The target was a possible Fe-S protein from Actinomycetes.

Target sequence: MPPSMKSRTVVARVDELPPGSMTVVPVGKFGVGVYNIDGTYSAIANYCPHRGGPMCVGQLTGETTAGAAPYSQVFSRQNEFIKCPWHGWEFELASGQAAAANVRVRTYEVVVEDGDVILLGA

Starting antibody Fv, numbered sequentially along each chain (H: heavy, L: light, target residues unprefixed): VH: QVQLVQSGAEVKKPGSSVKVSCKASGGTSRFALISWVRQAPGQGLEYLGYIFPAWDFPNYNEKFKGRVTITADKSTSTAYMELSSLRSEDTAVYYCARFVFPFLRGSEDVIVWGQGTMVTVSS VL: DVVMTQSPLSLPVTLGQPASISCRSSQSLLDSSGDNYLNWFQQRPGQSPRRLIYKASNRASGVPDRFSGSGSGTDFTLKISRVEAEDVGVYYCMQNYDGLWTFGQGTKLEIK

Predicted structure:
Amino acid sequence: MPPSMKSRTVVARVDELPPGSMTVVPVGKFGVGVYNIDGTYSAIANYCPHRGGPMCVGQLTGETTAGAAPYSQVFSRQNEFIKCPWHGWEFELASGQAAAANVRVRTYEVVVEDGDVILLGA
Amino acid sequence: QVQLVQSGAEVKKPGSSVKVSCKASGGTSRFALISWVRQAPGQGLEYLGYIFPAWDFPNYNEKFKGRVTITADKSTSTAYMELSSLRSEDTAVYYCARFVFPFLRGSEDVIVWGQGTMVTVSS
Amino acid sequence: DVVMTQSPLSLPVTLGQPASISCRSSQSLLDSSGDNYLNWFQQRPGQSPRRLIYKASNRASGVPDRFSGSGSGTDFTLKISRVEAEDVGVYYCMQNYDGLWTFGQGTKLEIK
């Protein structure tokens, strides 16, 4: 569906959502978290697909994956993931892809028009 | 610094209901939840459930489902716990606790407890 | 349901001596990022609970360094290096892995 035909929700003025910040938009039952990370907007559902935890109260983080050596771990990509507060699952903000499982959280397109940050298709 | 102030002690008859309030002062956060915990005389801590006031989203310990209702009034920064069909076994001090999830990795989550509300159920 | 089991349930200690409290969870509390969802609380007589340790091993703000936590997965320990008179009370472990909390039975620490 083209962006012009999707539902449109004004999230904030651009200066009200500066880099390094987020807000939760009250659309749908659980809401949608809208993040500005280094000037890039991402929007992700406030519902963890694991057991329904409140995704968007989770910490901005990176991902932790298995290292090359037995029993080792690698941490990378700080600020690209959100960690669900219930069980610690880490999801990429841009895609909704879980770091360590084949599962995805719904994401949404965000556009800026005339100084407004706009959430599409929620 | 956030403080939680609970409503005063209550004496109730079996079969009735009680509603305890928990008012937060200082600081606000959409990352907060309010939990309810009780402690019968001489006994340990027992969890009742929580609410996220920002989304009006409660969840309950299965043991108390059907008897407990947790609500919040964002305009007054007050959460409520109502327990119905009271029995003598429900005699306890009822606590609220405010848990705030940190935004940044490595930060301490914050928890603050209310002073407790004694609820006595007797004939 | 997660079951939290503490031992001992009663702990008489001589002032100045160390104390150790064990907590066992029926399920692992360790997530994939290395965090353990295990907390320790102290409840002094007549007071509300106070958190001592979060994420198994981190001292909460304002807690004296004589308190330490250790362990991972299912087995956890709270230690007090030198017990002081003000340490009298009941100590609880608590899991918050699944959003709903579960407390251990409590350990009553007394000065003998």

All structures and binding outcomes below were computed, not measured.

## Trial 1: H:F103M/L:D31E

In the starting design, H:F103 in CDR-H3 rested against M22 and L60 and shared a backbone hydrogen bond with L60. L:D31 in CDR-L1 formed a salt bridge with K83 and touched G88. The short version for H:F103M/L:D31E: likely much worse binding. The variant could not be placed reliably on the target, so no contacts were available to explain the loss.

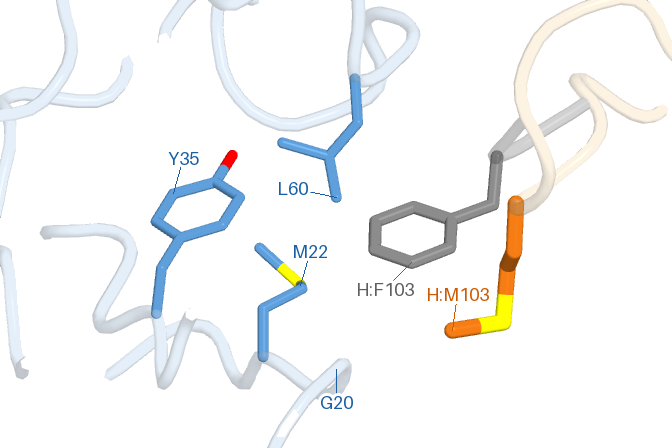
H:F103M overlaid on the earlier pose near M22, Y35 and L60, with the old side chain gray, the new one orange and target residues blue. Dashes in these pictures mark polar contacts in a single prediction; the text follows the consensus of the predictions, so the two can differ.

## Trial 2: L:S33E/L:G99A

L:S33 hydrogen-bonded to K83, while L:G99 in CDR-L3 grazed W86. In this model, L:S33E/L:G99A appeared to leave the antibody far worse at binding. No dependable binding geometry emerged. A further acid beside L:D31 and L:D35, or the loss of a flexible glycine, may have disturbed the loops.

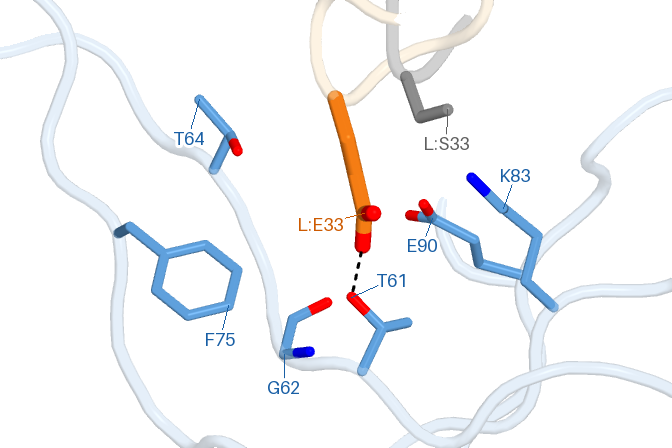
L:S33E with target residues T61, F75, K83 and E90.

## Trial 3: H:S107G/L:D98Y

H:S107 in CDR-H3 only brushed Q59. L:D98 formed a salt bridge with R51 and lay against H87, to which it also hydrogen-bonded. Placed in the incumbent, still the starting design, H:S107G/L:D98Y seemed strongly unfavorable to predicted binding. The modelled complex was too uncertain to reveal a cause.

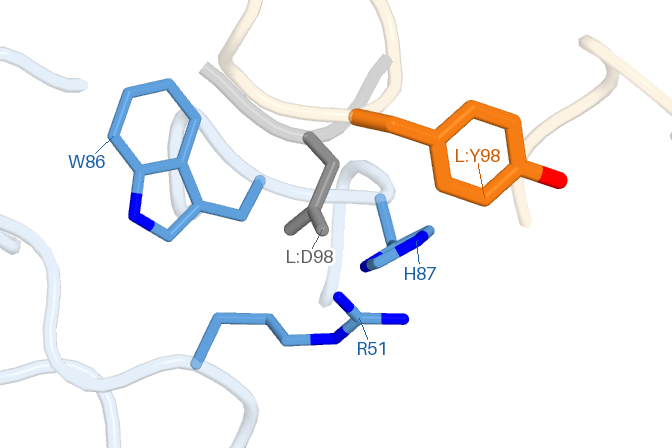
L:D98Y with target residues R51, W86 and H87.

## Trial 4: H:F103L/H:V110T

Both mutations lay in CDR-H3, where H:F103 contacted M22 and L60 and H:V110 had no consistent target contact. Predicted binding with H:F103L/H:V110T improved greatly, and the variant became the incumbent.

H:L103 kept the same partners and the backbone bond to L60, while H:T110 remained unengaged. The gains appeared in CDR-H2, where H:W55 reached P26 and F30, and H:F57 reached K29. A smaller hydrophobic residue at H:103 may have let the antibody settle closer, but neither mutation was tested alone.

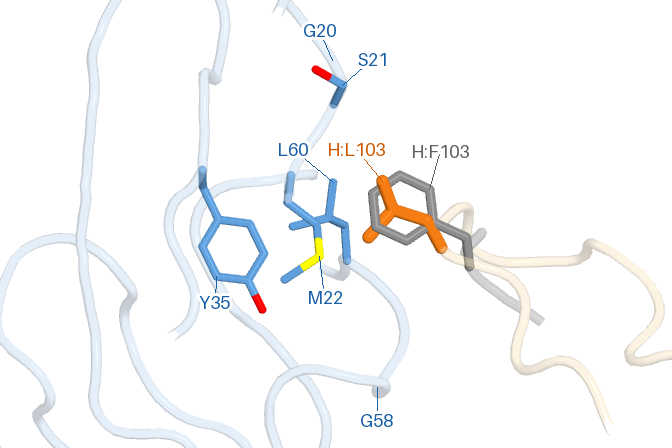
H:F103L with target residues M22, Y35, G58 and L60.

## Trial 5: H:F52W/L:Y37E

H:F52 in CDR-H2 sat against P54, V57 and W86. L:Y37 in CDR-L1 contacted P85 and W86 and hydrogen-bonded to the P85 backbone. In short, H:F52W/L:Y37E was predicted to bind much worse.

H:W52 kept P54 and V57 but lost W86, as did H:Y50, and L:E37 merely skimmed K83. H:F101 also lost P85. A bulkier ring and a charged replacement for tyrosine plausibly disrupted the aromatic cover over the nonpolar P85–W86 patch.

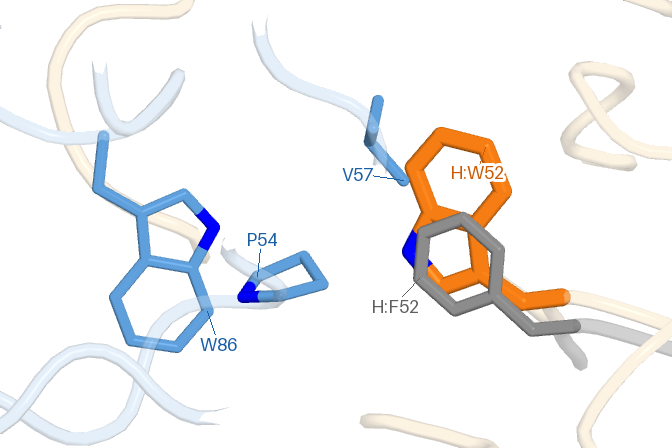
H:F52W with target residues P54, V57 and W86.

## Trial 6: H:F101V/L:K55S

H:F101 in CDR-H3 spanned V57, P85 and W86, whereas L:K55 in CDR-L2 made marginal contact with Q59. In this model, H:F101V/L:K55S appeared to make the antibody a far poorer binder.

H:V101 touched Q59 instead, and L:S55 had no stable partner. H:Y50 and H:F52 both lost W86. Valine was probably too short to fill the ring's space, although the light-chain mutation may have contributed.

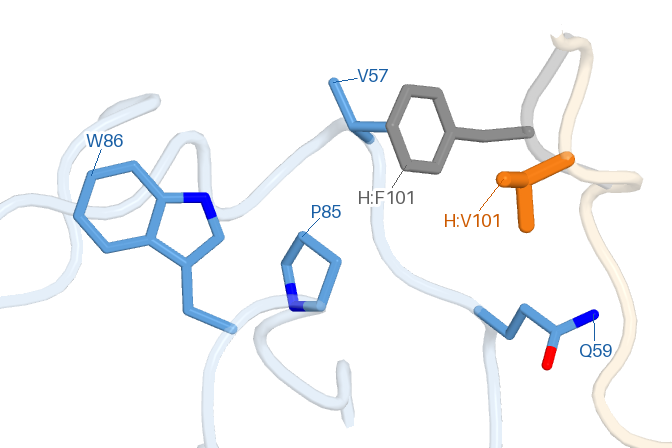
H:F101V with target residues V57, Q59, P85 and W86.

## Trial 7: L:Y97N/L:G99S

In CDR-L3, L:Y97 leaned on H87 and L:G99 lightly touched W86. Introduced into the incumbent, L:Y97N/L:G99S seemed highly unfavorable to modelled binding.

The antibody shifted on the target, with L:N97 hydrogen-bonding to K83 and L:S99 to the P85 backbone. H:F52 lost W86, H:W55 lost P26 and H:F57 lost K29. The new polar bonds apparently did not compensate for the lost packing.

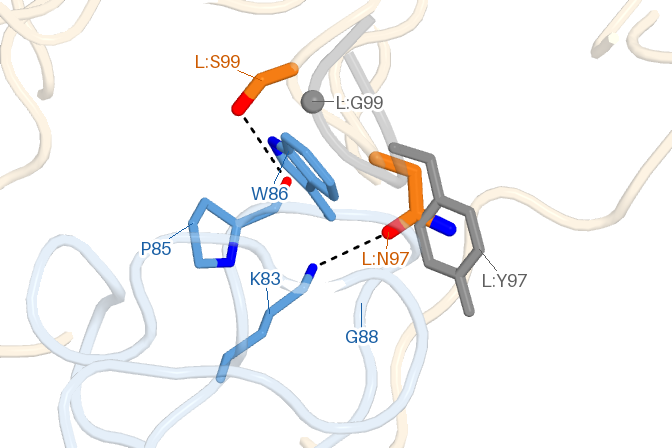
L:Y97N/L:G99S near K83, P85, W86 and G88, with the earlier binder overlaid on the new pose.

## Trial 8: H:R30I/H:F31R

In CDR-H1, H:R30 hydrogen-bonded to T23 and H:F31 lay against M22. Computed binding with H:R30I/H:F31R improved, and both mutations joined H:F103L/H:V110T in the incumbent.

H:I30 settled against T23 and V24. H:R31 contacted M22 and V57 and hydrogen-bonded to the backbones of C56, V57 and G58. Elsewhere, H:W55 reached N46 and H:R105 gained a backbone bond with L60. Arginine likely suited this site because its stem can pack while its tip donates hydrogen bonds to carbonyls, though its effect was not separated from that of isoleucine.

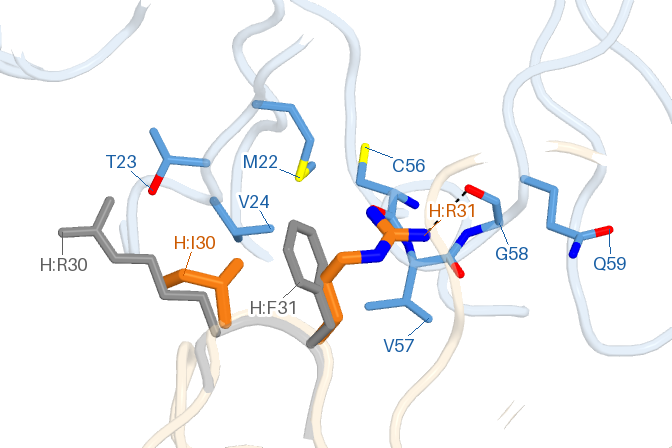
H:R30I/H:F31R with target residues M22, T23, V24, C56, V57 and G58.

## Trial 9: L:Y37E/L:D98I

L:Y37 covered P85 and W86, while L:D98 now only grazed W86 and H87. The short version for L:Y37E/L:D98I: much weaker predicted binding.

L:E37 formed a salt bridge with K83 and L:I98 contacted H87, but the tyrosine's packing disappeared, along with CDR-H2 contacts to P26 and K29. Together with trial 5, this suggested that a ring at L:37 was worth more than another charge pair.

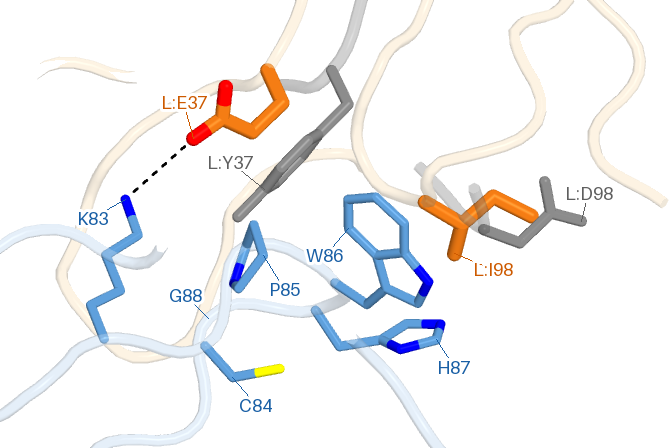
L:Y37E/L:D98I with target residues K83, P85, W86 and H87.

## Trial 10: H:A54V/L:G99S

H:A54 in CDR-H2 made glancing contact with P26, as L:G99 did with W86. In this model, H:A54V/L:G99S appeared to leave binding far weaker.

H:V54 made no lasting contact, and L:S99 pressed against W86. H:W55 lost P26 and F30, and H:F57 lost K29. Added bulk at either position may have displaced CDR-H2.

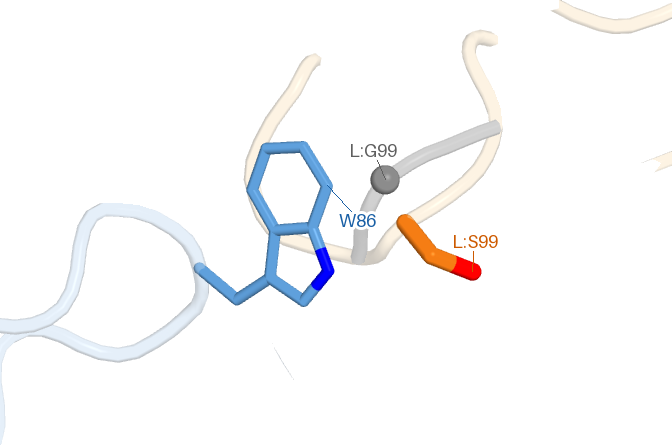
L:G99S with target residue W86.

## Trial 11: H:L103I/H:I111L

H:L103 contacted M22 and L60 and bonded to the L60 backbone, while H:I111, also in CDR-H3, had no regular target partner. In the incumbent, H:L103I/H:I111L seemed inconsequential for predicted binding, and it was not carried forward.

H:I103 preserved leucine's interactions and added S21, while a backbone hydrogen bond to Q59 passed from H:L104 to H:P102. The site apparently accepted either branched side chain.

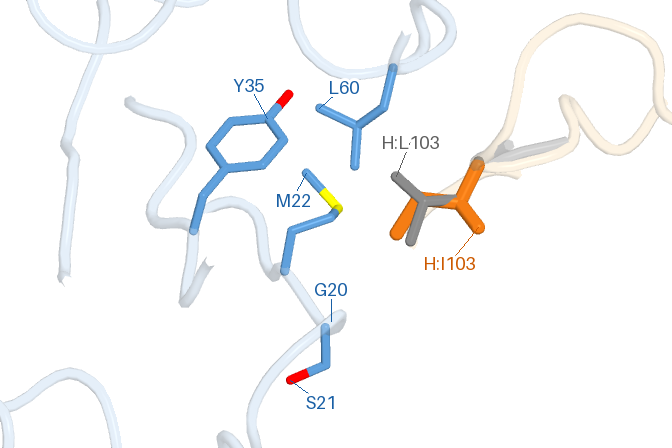
H:L103I with target residues S21, M22, Y35 and L60.

## Trial 12: H:F57L/L:Y97T

H:F57 lay against K29 and F30. L:Y97 contacted H87 and hydrogen-bonded to it through its own backbone. Predicted binding with H:F57L/L:Y97T worsened sharply.

H:L57 retained only F30, L:T97 left H87 and scarcely reached W86, and H:W55 lost P26. The smaller side chains probably could not cover the same surface, though their shares of the loss were unresolved.

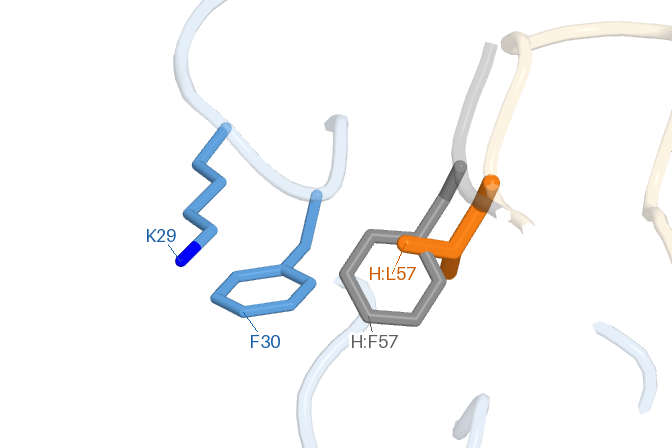
H:F57L with target residues K29 and F30.

## Trial 13: H:R31G/L:S33G

H:R31 contacted M22 and V57 and bonded to the C56–G58 backbone. L:S33 touched and hydrogen-bonded to K83. In short, H:R31G/L:S33G was expected to bind far worse.

H:G31 made only faint contact with V57, as did L:G33 with K83. Packing between H:L103 and L60, H:W55 and N46, and H:Y50 and W86 also disappeared. Removal of the arginine's bonding network was a plausible cause, possibly compounded by looser loops.

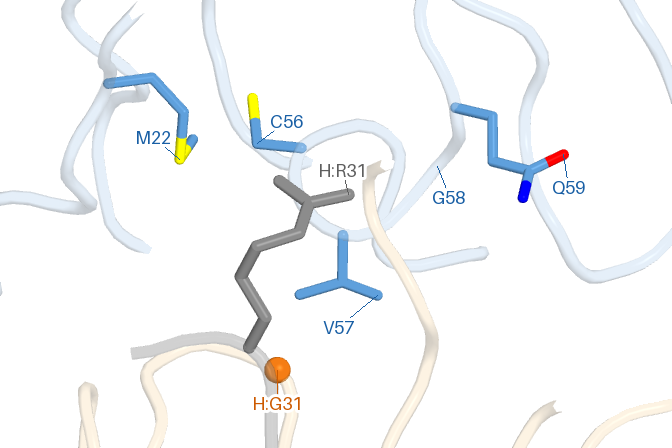
H:R31G with target residues M22, C56, V57 and G58.

## Trial 14: H:R105T/L:D31S

H:R105 in CDR-H3 lay across T61 and F75 and shared a backbone bond with L60. L:D31 formed a salt bridge with K83 and touched H87 and G88. In this model, H:R105T/L:D31S appeared to leave binding about the same, and the incumbent stayed.

H:T105 hydrogen-bonded to the L60 backbone and L:S31 kept H87. K83 lost its bonds to L:31 and L:S33, while L:S32 gained a backbone bond with H87. The lost interactions were presumably dispensable or offset by the new ones.

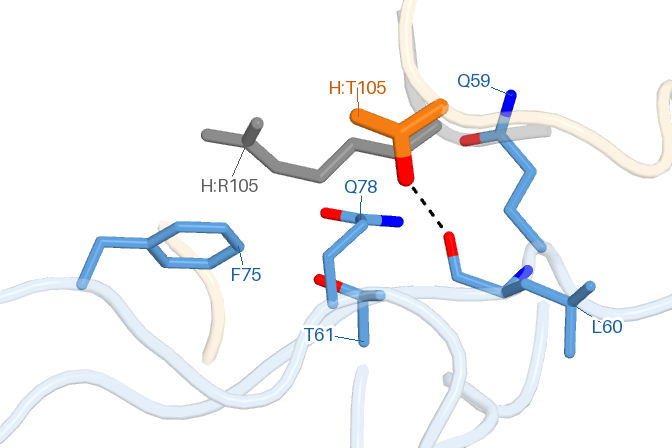
H:R105T with target residues Q59, L60, T61 and F75.

## Overall best design

The best design arose in trial 8, carried H:R30I/H:F31R/H:F103L/H:V110T, and was predicted to bind far better than the start.

Final sequence: VH: QVQLVQSGAEVKKPGSSVKVSCKASGGTSIRALISWVRQAPGQGLEYLGYIFPAWDFPNYNEKFKGRVTITADKSTSTAYMELSSLRSEDTAVYYCARFVFPLLRGSEDTIVWGQGTMVTVSS VL: DVVMTQSPLSLPVTLGQPASISCRSSQSLLDSSGDNYLNWFQQRPGQSPRRLIYKASNRASGVPDRFSGSGSGTDFTLKISRVEAEDVGVYYCMQNYDGLWTFGQGTKLEIK

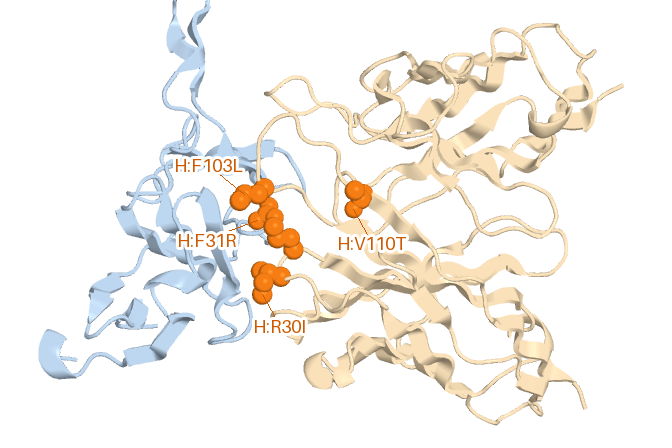
The whole final complex, with the target pale blue, the binder pale orange and side chains that differ from the start as orange spheres.

## What the predictions favored

Because mutations came in pairs, preferences at single positions remained inferences. The predictions favored an aromatic cluster of H:Y50, H:F52, H:F101 and L:Y37 over P54, V57, P85 and W86. Further rings flanked it, with H:W55 and H:F57 on the P26–F30 loop and L:Y97 on H87.

Around M22, the predictions favored a hydrophobic H:30 against T23 and V24, arginine at H:31 bonding to the C56–G58 backbone, and leucine or isoleucine at H:103 with its backbone paired to L60. Acidic and polar CDR-L1 residues met K83, although serine at L:31 was tolerated alongside threonine at H:105.

The changes to avoid, by these predictions, were replacing the rings at H:57, H:101, L:37 or L:97 with smaller or charged side chains, enlarging H:F52 or L:G99, and stripping the side chain from H:31. Pairs that altered L:S33 or L:D98 also fared poorly, as did H:F103M/L:D31E. New hydrogen bonds or salt bridges did not rescue variants that gave up the aromatic packing around W86.